Designing a nanobody against a DUF3224 domain-containing protein

The target is a DUF3224 domain-containing protein from Tessaracoccus.

Target sequence: MSIRGTFEIEITPGDALLSGTGRFDFTKVWEGDILGASKGVMISAGDPASGTAGYVCMEAFEGEIGGKKGTLAFQQLGTMDHGNQGLRYIVVPGSGTGDLEGTIGVLNLTVDEDAGTHSVVLELSSNR

Starting nanobody sequence: DVQLVESGGGLVQAGGSLRLSCAASGFTSSTYYEYWGRQAPGKGREWVSGILLIARLKAYASSVKGRFTISRDNAKNTLYLQMNNLKPEDTALYYCVKVGPDYDGGIPTSKTIEYWGQGTQVTVSS

Here is the predicted structure of the unmutated complex.
């Protein structure tokens, strides 16, 4: 089952807790089948200009997904290795509340750099 | 020494376009996040658009989305803001900010450091 949304994001740098890392706080406003707001924290390391870096995120969403109301957490693991990017962006299992209880899935993010559009397809899955 | 210098501002009629540049020198390591802010007369600072380099993610304030485009030339270490369909309410001092690792004696600390440019004035006449 596919759920589609777009988001606008604002990013605020913060003080890292760990030497050699960066910290960034963010907020998102979601539109589409994913409708609501989220906020989160990124912790990063490495040198993105040289093409080798990485990050993790934890993100708390509140709103509606496919008409179901509640809260949900998302997590990201981003990698960049010699310019090759990878991203795992998933629903944190067991994080759902309200009508979102039991929600599991993968978020597939596409960025249109020319339009500045952040599009997500949430691929819902069975609880496992 | 790290130095950020903005250019490309000026006076333009409503509906016009400008391209801002933020040239940087003296950086010995990468930045994590680079953004444009603006400050209109008598107003507080407003975040306009940013690039989170680690995620190659571009973000825009709702007031400028579809009209402004942020980009970066990695070889020149230069941040750009293409501003189209300018409105009088876009009148402001535009400044760039680059956020990167903080070092003490060549060893990264648990902090990040922000480098700020002085800004370039954009004035949009009606």

Nothing here is measured in a lab: every structure and every outcome is a computer prediction.

The binder's Ile54, in CDR2, rests against the target's Met42, Ser44, Pro48, Ala53, Gly54 and Tyr55. Does I54F leave the predicted affinity intact?

Prediction: Yes, affinity is intact. Phe54 reaches target Phe24 but leaves Gly54 and Tyr55, apparently an even trade. The starting sequence remains the working design, which changes only when a mutation improves on it.

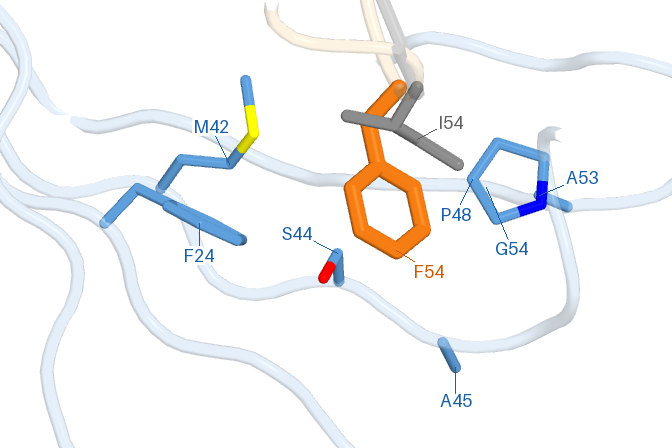
I54F near target Phe24, Met42 and Pro48, with the old side chain gray, the new one orange and target residues blue. In every panel, a dashed line is a polar contact in that particular model; some don't hold up in repeat predictions, and the text doesn't count them.

In CDR1, the binder's Tyr32 touches target Gly22 and Phe24. Is Y32E an improvement or a regression in predicted binding?

Prediction: Neither; it performs on par. Glu32 keeps the Phe24 contact and hydrogen-bonds to target Ser44, perhaps offsetting hydrogen bonds lost by the binder's Ser30 and Tyr33.

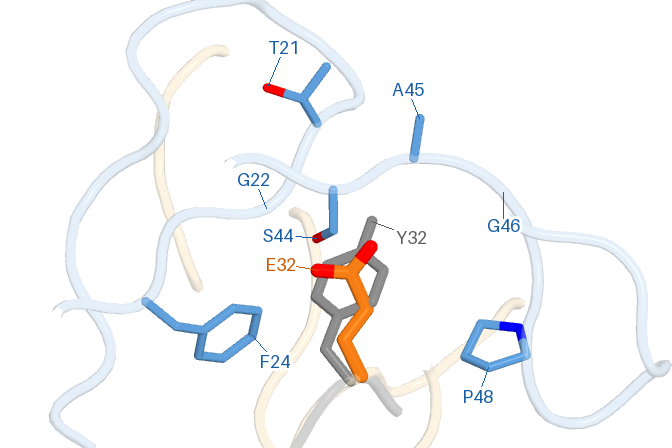
Y32E with target Gly22, Phe24 and Ser44.

Y32F keeps the ring that lies against target Gly22 and Phe24 but removes its hydroxyl. Is this design expected to keep, gain or lose binding?

Prediction: Likely to keep it. Phe32 also touches target Thr21, Ala45 and Pro48. The hydroxyl seems dispensable, and the wider contact brings no evident benefit.

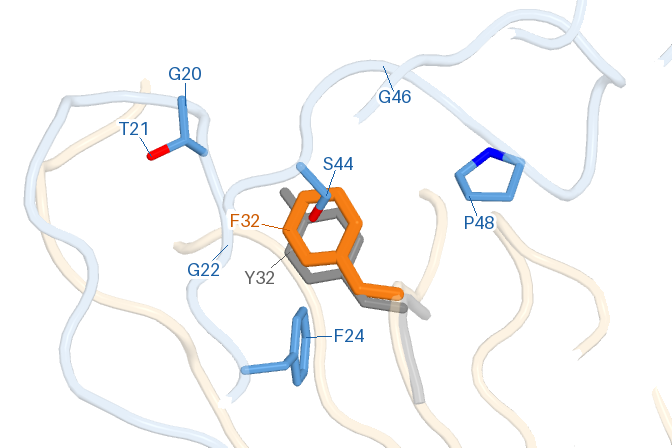
Y32F with target Thr21, Gly22, Phe24 and Pro48.

The binder's Ile54 sits in the patch around target Ser44 and Pro48, while its Arg56 touches target Met80 and hydrogen-bonds to Gln85. Does I54T+R56P retain, exceed or fall short of the working design's predicted binding?

Prediction: It retains it. Thr54 covers less of the patch but hydrogen-bonds to Ser44, and Pro56 only leans on Gln85. The new bond may compensate for the losses, though the two mutations cannot be judged separately.

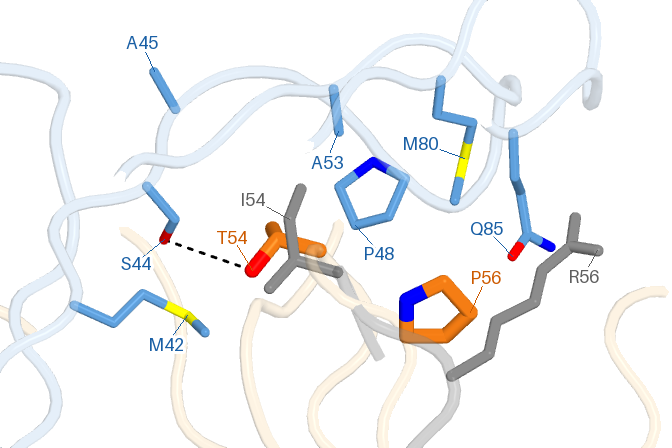
I54T+R56P with target Ser44, Pro48, Met80 and Gln85.

Y32R replaces the ring beside target Gly22 and Phe24 with a long, positively charged side chain. Is this design predicted to bind less well than the working design?

Prediction: No, it binds better. Arg32 touches the same residues. Elsewhere, the backbone of binder Thr112 gains a hydrogen bond to target Asp15, while binder Tyr33 loses its bond to target Ile11. These contacts do not clearly explain the gain. Y32R enters the working design.

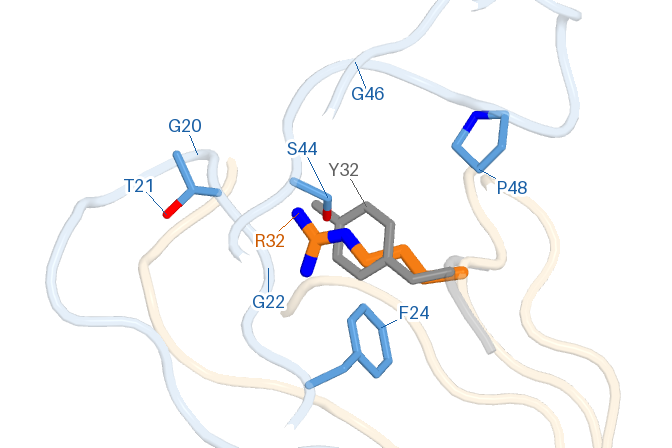
Y32R with target Thr21, Gly22 and Phe24.

The binder's Arg32 now lies along target Gly22 and Phe24. What is the likely effect of R32I, which puts a branched hydrocarbon there?

Prediction: Likely a loss in binding. Ile32 touches target Phe24 and Pro48 but not Gly22, and target Asp15 loses its salt bridge to binder Lys111 and its bond to the Thr112 backbone. Arginine may support a fit that also suits CDR3.

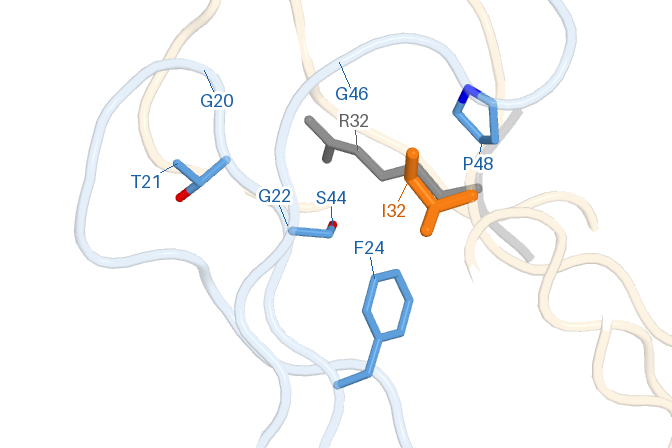
R32I with target Gly22, Phe24 and Pro48.

In CDR2, the binder's Leu52 meets a hydrophobic cluster of target Ile11, Phe24 and Met42. Does L52I leave the modelled affinity intact?

Prediction: No, affinity drops. Ile52 meets the same cluster, although binder Val99 loses touch with target Pro13. Since leucine and isoleucine are the same size, shape is the probable cause.

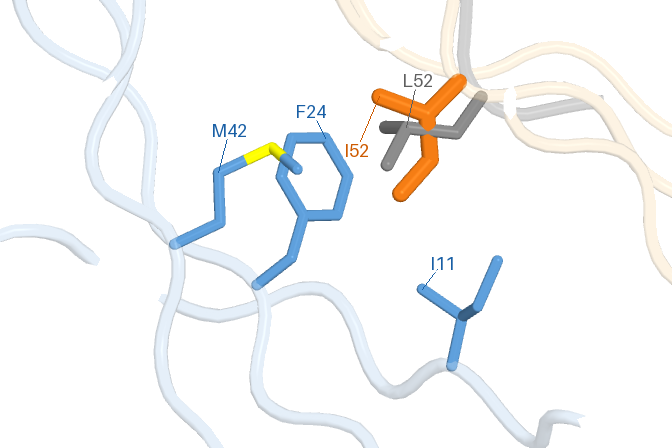
L52I with target Ile11, Phe24 and Met42.

L52G removes the side chain facing target Ile11, Phe24 and Met42. For predicted binding, is this an improvement or a regression?

Prediction: A large regression. No reliable bound arrangement emerges, so there are no new contacts to describe. Glycine probably leaves the hydrophobic cluster uncovered and may also loosen CDR2.

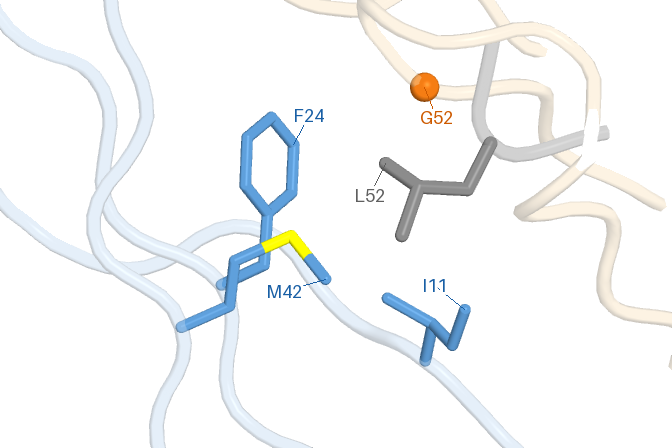
L52G with target Ile11, Phe24 and Met42.

The binder's Ala59, in CDR2, touches target Ile9, and its Thr112, in CDR3, hydrogen-bonds to target Asp15 through both backbone and side chain. Should we expect A59V+T112I to keep, gain or lose binding?

Prediction: Likely to gain binding. Ile112 keeps the backbone bond and settles against target Pro13 and Gly14. Val59 only grazes target Ile9 and Ile11, while binder Leu57 gains contact with Ile11. Added nonpolar packing may be responsible, but neither mutation can be credited alone. Both are carried forward.

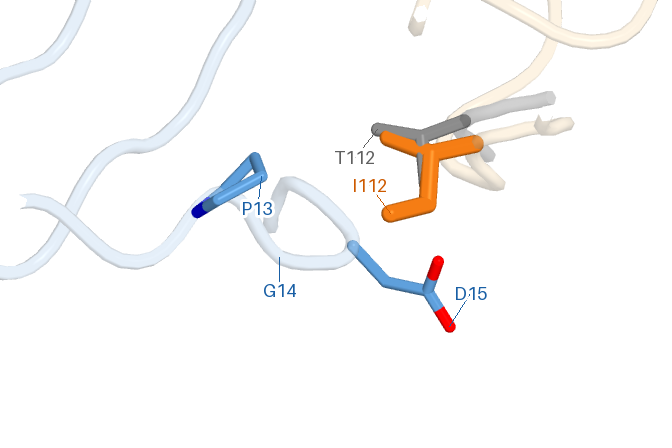
T112I with target Pro13, Gly14 and Asp15.

The binder's Leu53, in CDR2, rests on target Pro48 and Ala49. Does L53F retain, exceed or fall short of the working design's computed binding?

Prediction: It falls short. Phe53 exchanges Ala49 for target Met80, and the binder's Leu57 and Pro108 part from target His118 and Gly20, respectively. The larger ring may nudge the binder out of position.

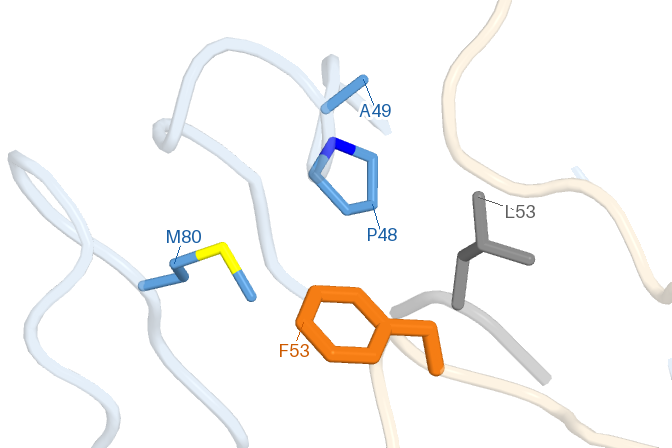
L53F with target Pro48, Ala49 and Met80.

L52V shortens the leucine that contacts target Ile11, Phe24 and Met42. Is this design expected to bind less well than the working design?

Prediction: No, it binds better. Val52 gives up Met42 but holds Ile11 and Phe24, and binder Tyr33 regains contact with Phe24. Valine may allow a closer fit than leucine or isoleucine while supplying the hydrophobic surface that glycine lacks. L52V joins the working design.

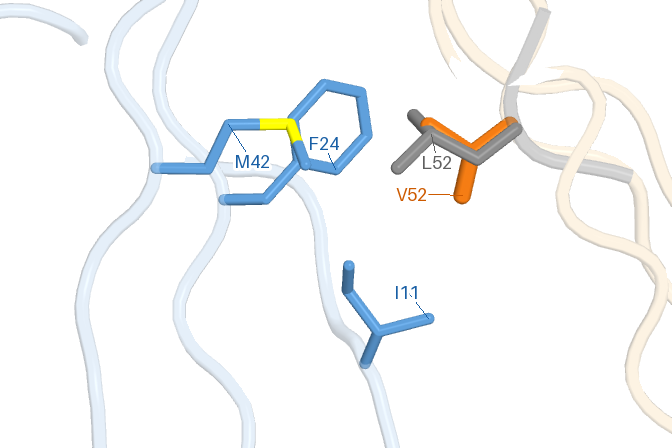
L52V with target Ile11, Phe24 and Met42.

In the working design, Arg32 now hydrogen-bonds to the backbone of target Thr21 and touches Gly22. What is the likely effect of R32Q?

Prediction: Likely a large loss in binding. Gln32 touches target Phe24 instead, and binder Leu57 loses target Ile11. The shorter, neutral side chain seems unable to reproduce arginine's hold on the target backbone.

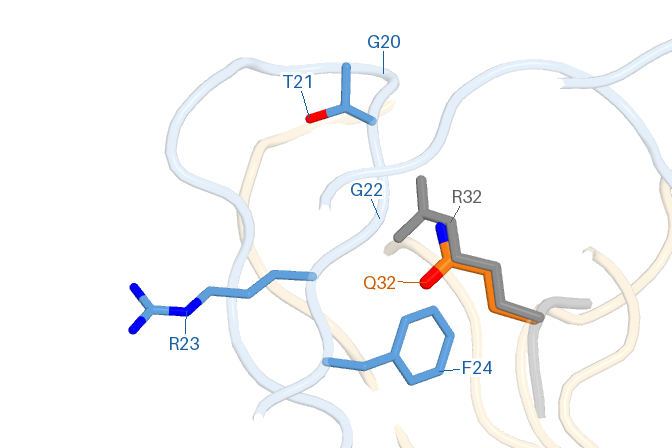
R32Q with target Thr21, Gly22 and Phe24.

The binder's Arg32 engages target Thr21 and Gly22, and its neighbor Tyr33 lies against target Pro13 and Phe24. Does R32F+Y33F leave the predicted affinity intact?

Prediction: No, affinity drops sharply. Phe33 keeps the tyrosine's contacts, and Phe32 touches Gly22 and Phe24 but cannot hydrogen-bond to Thr21. Losing arginine is a plausible cause, given the other replacements there, but Y33F may contribute.

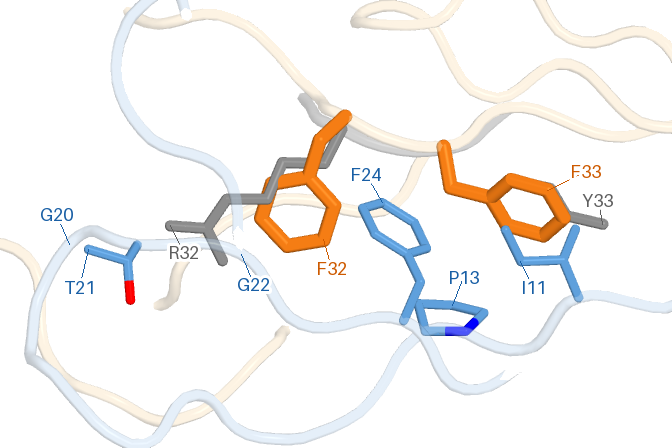
R32F+Y33F with target Pro13, Thr21, Gly22 and Phe24.

The binder's Lys58, in CDR2, forms salt bridges with target Glu113 and Asp114. Is K58Y an improvement or a regression in modelled binding?

Prediction: A large regression. Tyr58 still touches Glu113, but the salt bridges vanish, and binder Leu57 loses target Ile11 and His118. This acidic loop probably needs a positively charged partner.

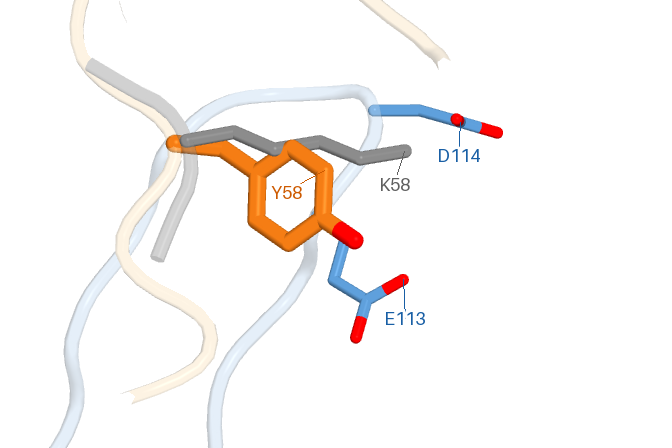
K58Y with target Glu113 and Asp114.

I54V trims one carbon from the binder side chain touching target Ser44, Pro48, Ala53, Gly54 and Tyr55. Is it expected to keep, gain or lose binding?

Prediction: Likely to gain binding. Val54 preserves all those contacts, and binder Arg56 adds a hydrogen bond to the backbone of target Gly83. Valine may fit more neatly than isoleucine while still reaching Gly54 and Tyr55, which phenylalanine and threonine miss in the earlier designs. I54V is carried forward.

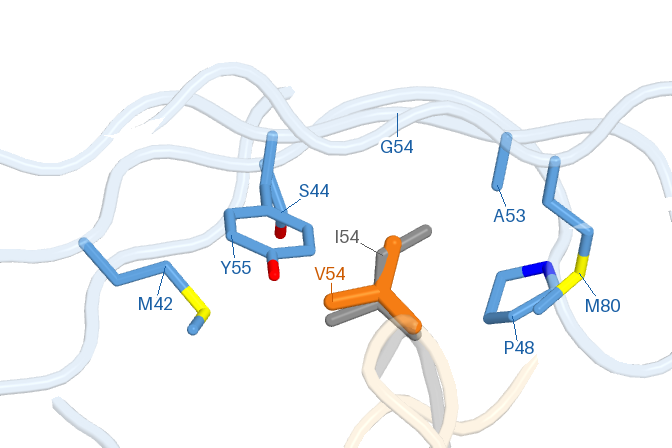
I54V with target Ser44, Pro48, Ala53, Gly54 and Tyr55.

In CDR1, the binder's Ser30 hydrogen-bonds to target Asp47, and its Arg32 to the backbone of target Thr21. Does S30N+R32Q retain, exceed or fall short of the working design's predicted binding?

Prediction: It falls far short. Those bonds disappear, and Asn30 and Gln32 merely brush the target. R32Q alone causes a large predicted loss in an earlier design, so it may suffice here; the role of S30N is unclear.

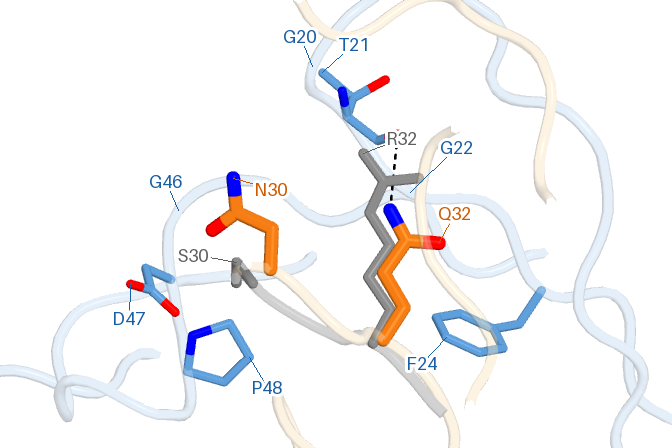
S30N+R32Q with target Thr21, Gly22, Gly46 and Asp47.

The binder's Thr31, also in CDR1, makes only glancing contact with target Pro48. Is T31Y predicted to bind less well than the working design?

Prediction: No, just as well. Tyr31 hardly reaches Pro48 either, suggesting that this position lies at the edge of the interface and has room to spare. The working design keeps threonine.

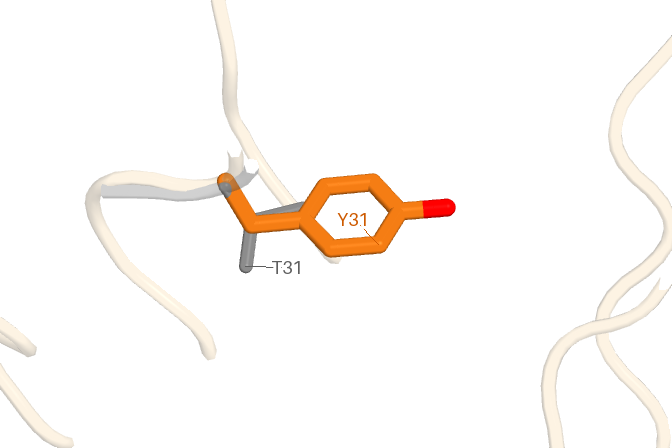
T31Y, with no target residue near enough to be drawn.

In CDR3, the binder's Pro108 sits against target Gly20. What is the likely effect of P108H?

Prediction: Likely a large loss in binding. His108 still touches Gly20, so the contacts do not account for the result. Proline's rigid ring may help hold CDR3 in shape.

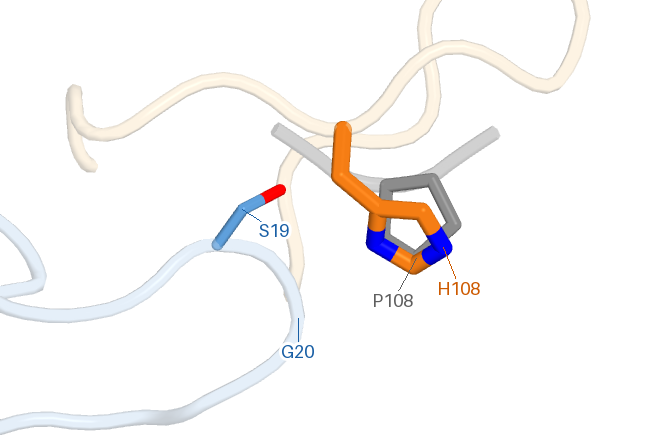
P108H with target Ser19 and Gly20.

The best design overall is Y32R+L52V+I54V+A59V+T112I. It is predicted to bind far better than the starting nanobody, and its interface is modelled with confidence.

Final sequence: DVQLVESGGGLVQAGGSLRLSCAASGFTSSTRYEYWGRQAPGKGREWVSGIVLVARLKVYASSVKGRFTISRDNAKNTLYLQMNNLKPEDTALYYCVKVGPDYDGGIPTSKIIEYWGQGTQVTVSS

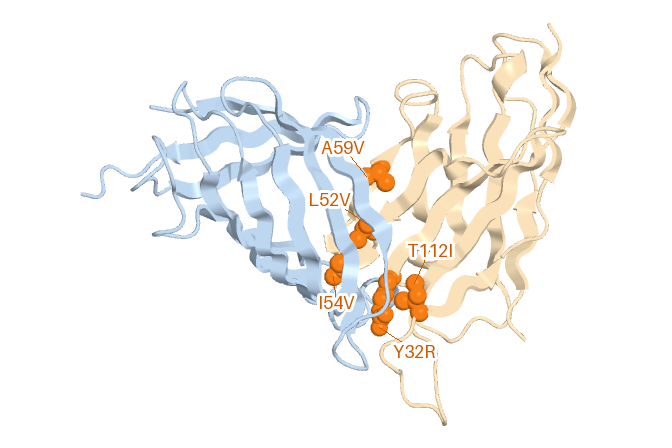
The whole final complex, with the target pale blue, the binder pale orange and side chains that differ from the start as orange spheres.

Against this target, the predictions favor compact hydrophobic side chains in the binder's CDR2: Val52 against target Ile11 and Phe24, and Val54 in the patch around target Ser44, Pro48 and Tyr55. Between them, leucine is preferred to phenylalanine at position 53. They also favor long, positively charged side chains at two sites, with Arg32 reaching the backbone of target Thr21 and Lys58 pairing with target Glu113. In CDR3, they favor Pro108 beside target Gly20 and Ile112 beside target Gly14 and Asp15, although Ile112 is tested only together with Val59.

The predictions argue against giving up Arg32, placing glycine or isoleucine at binder position 52, or introducing Phe53, Tyr58 or His108. None of the aromatic substitutions tried improves predicted binding, which suggests that close fit and well-placed polar contacts matter more to this target than added bulk.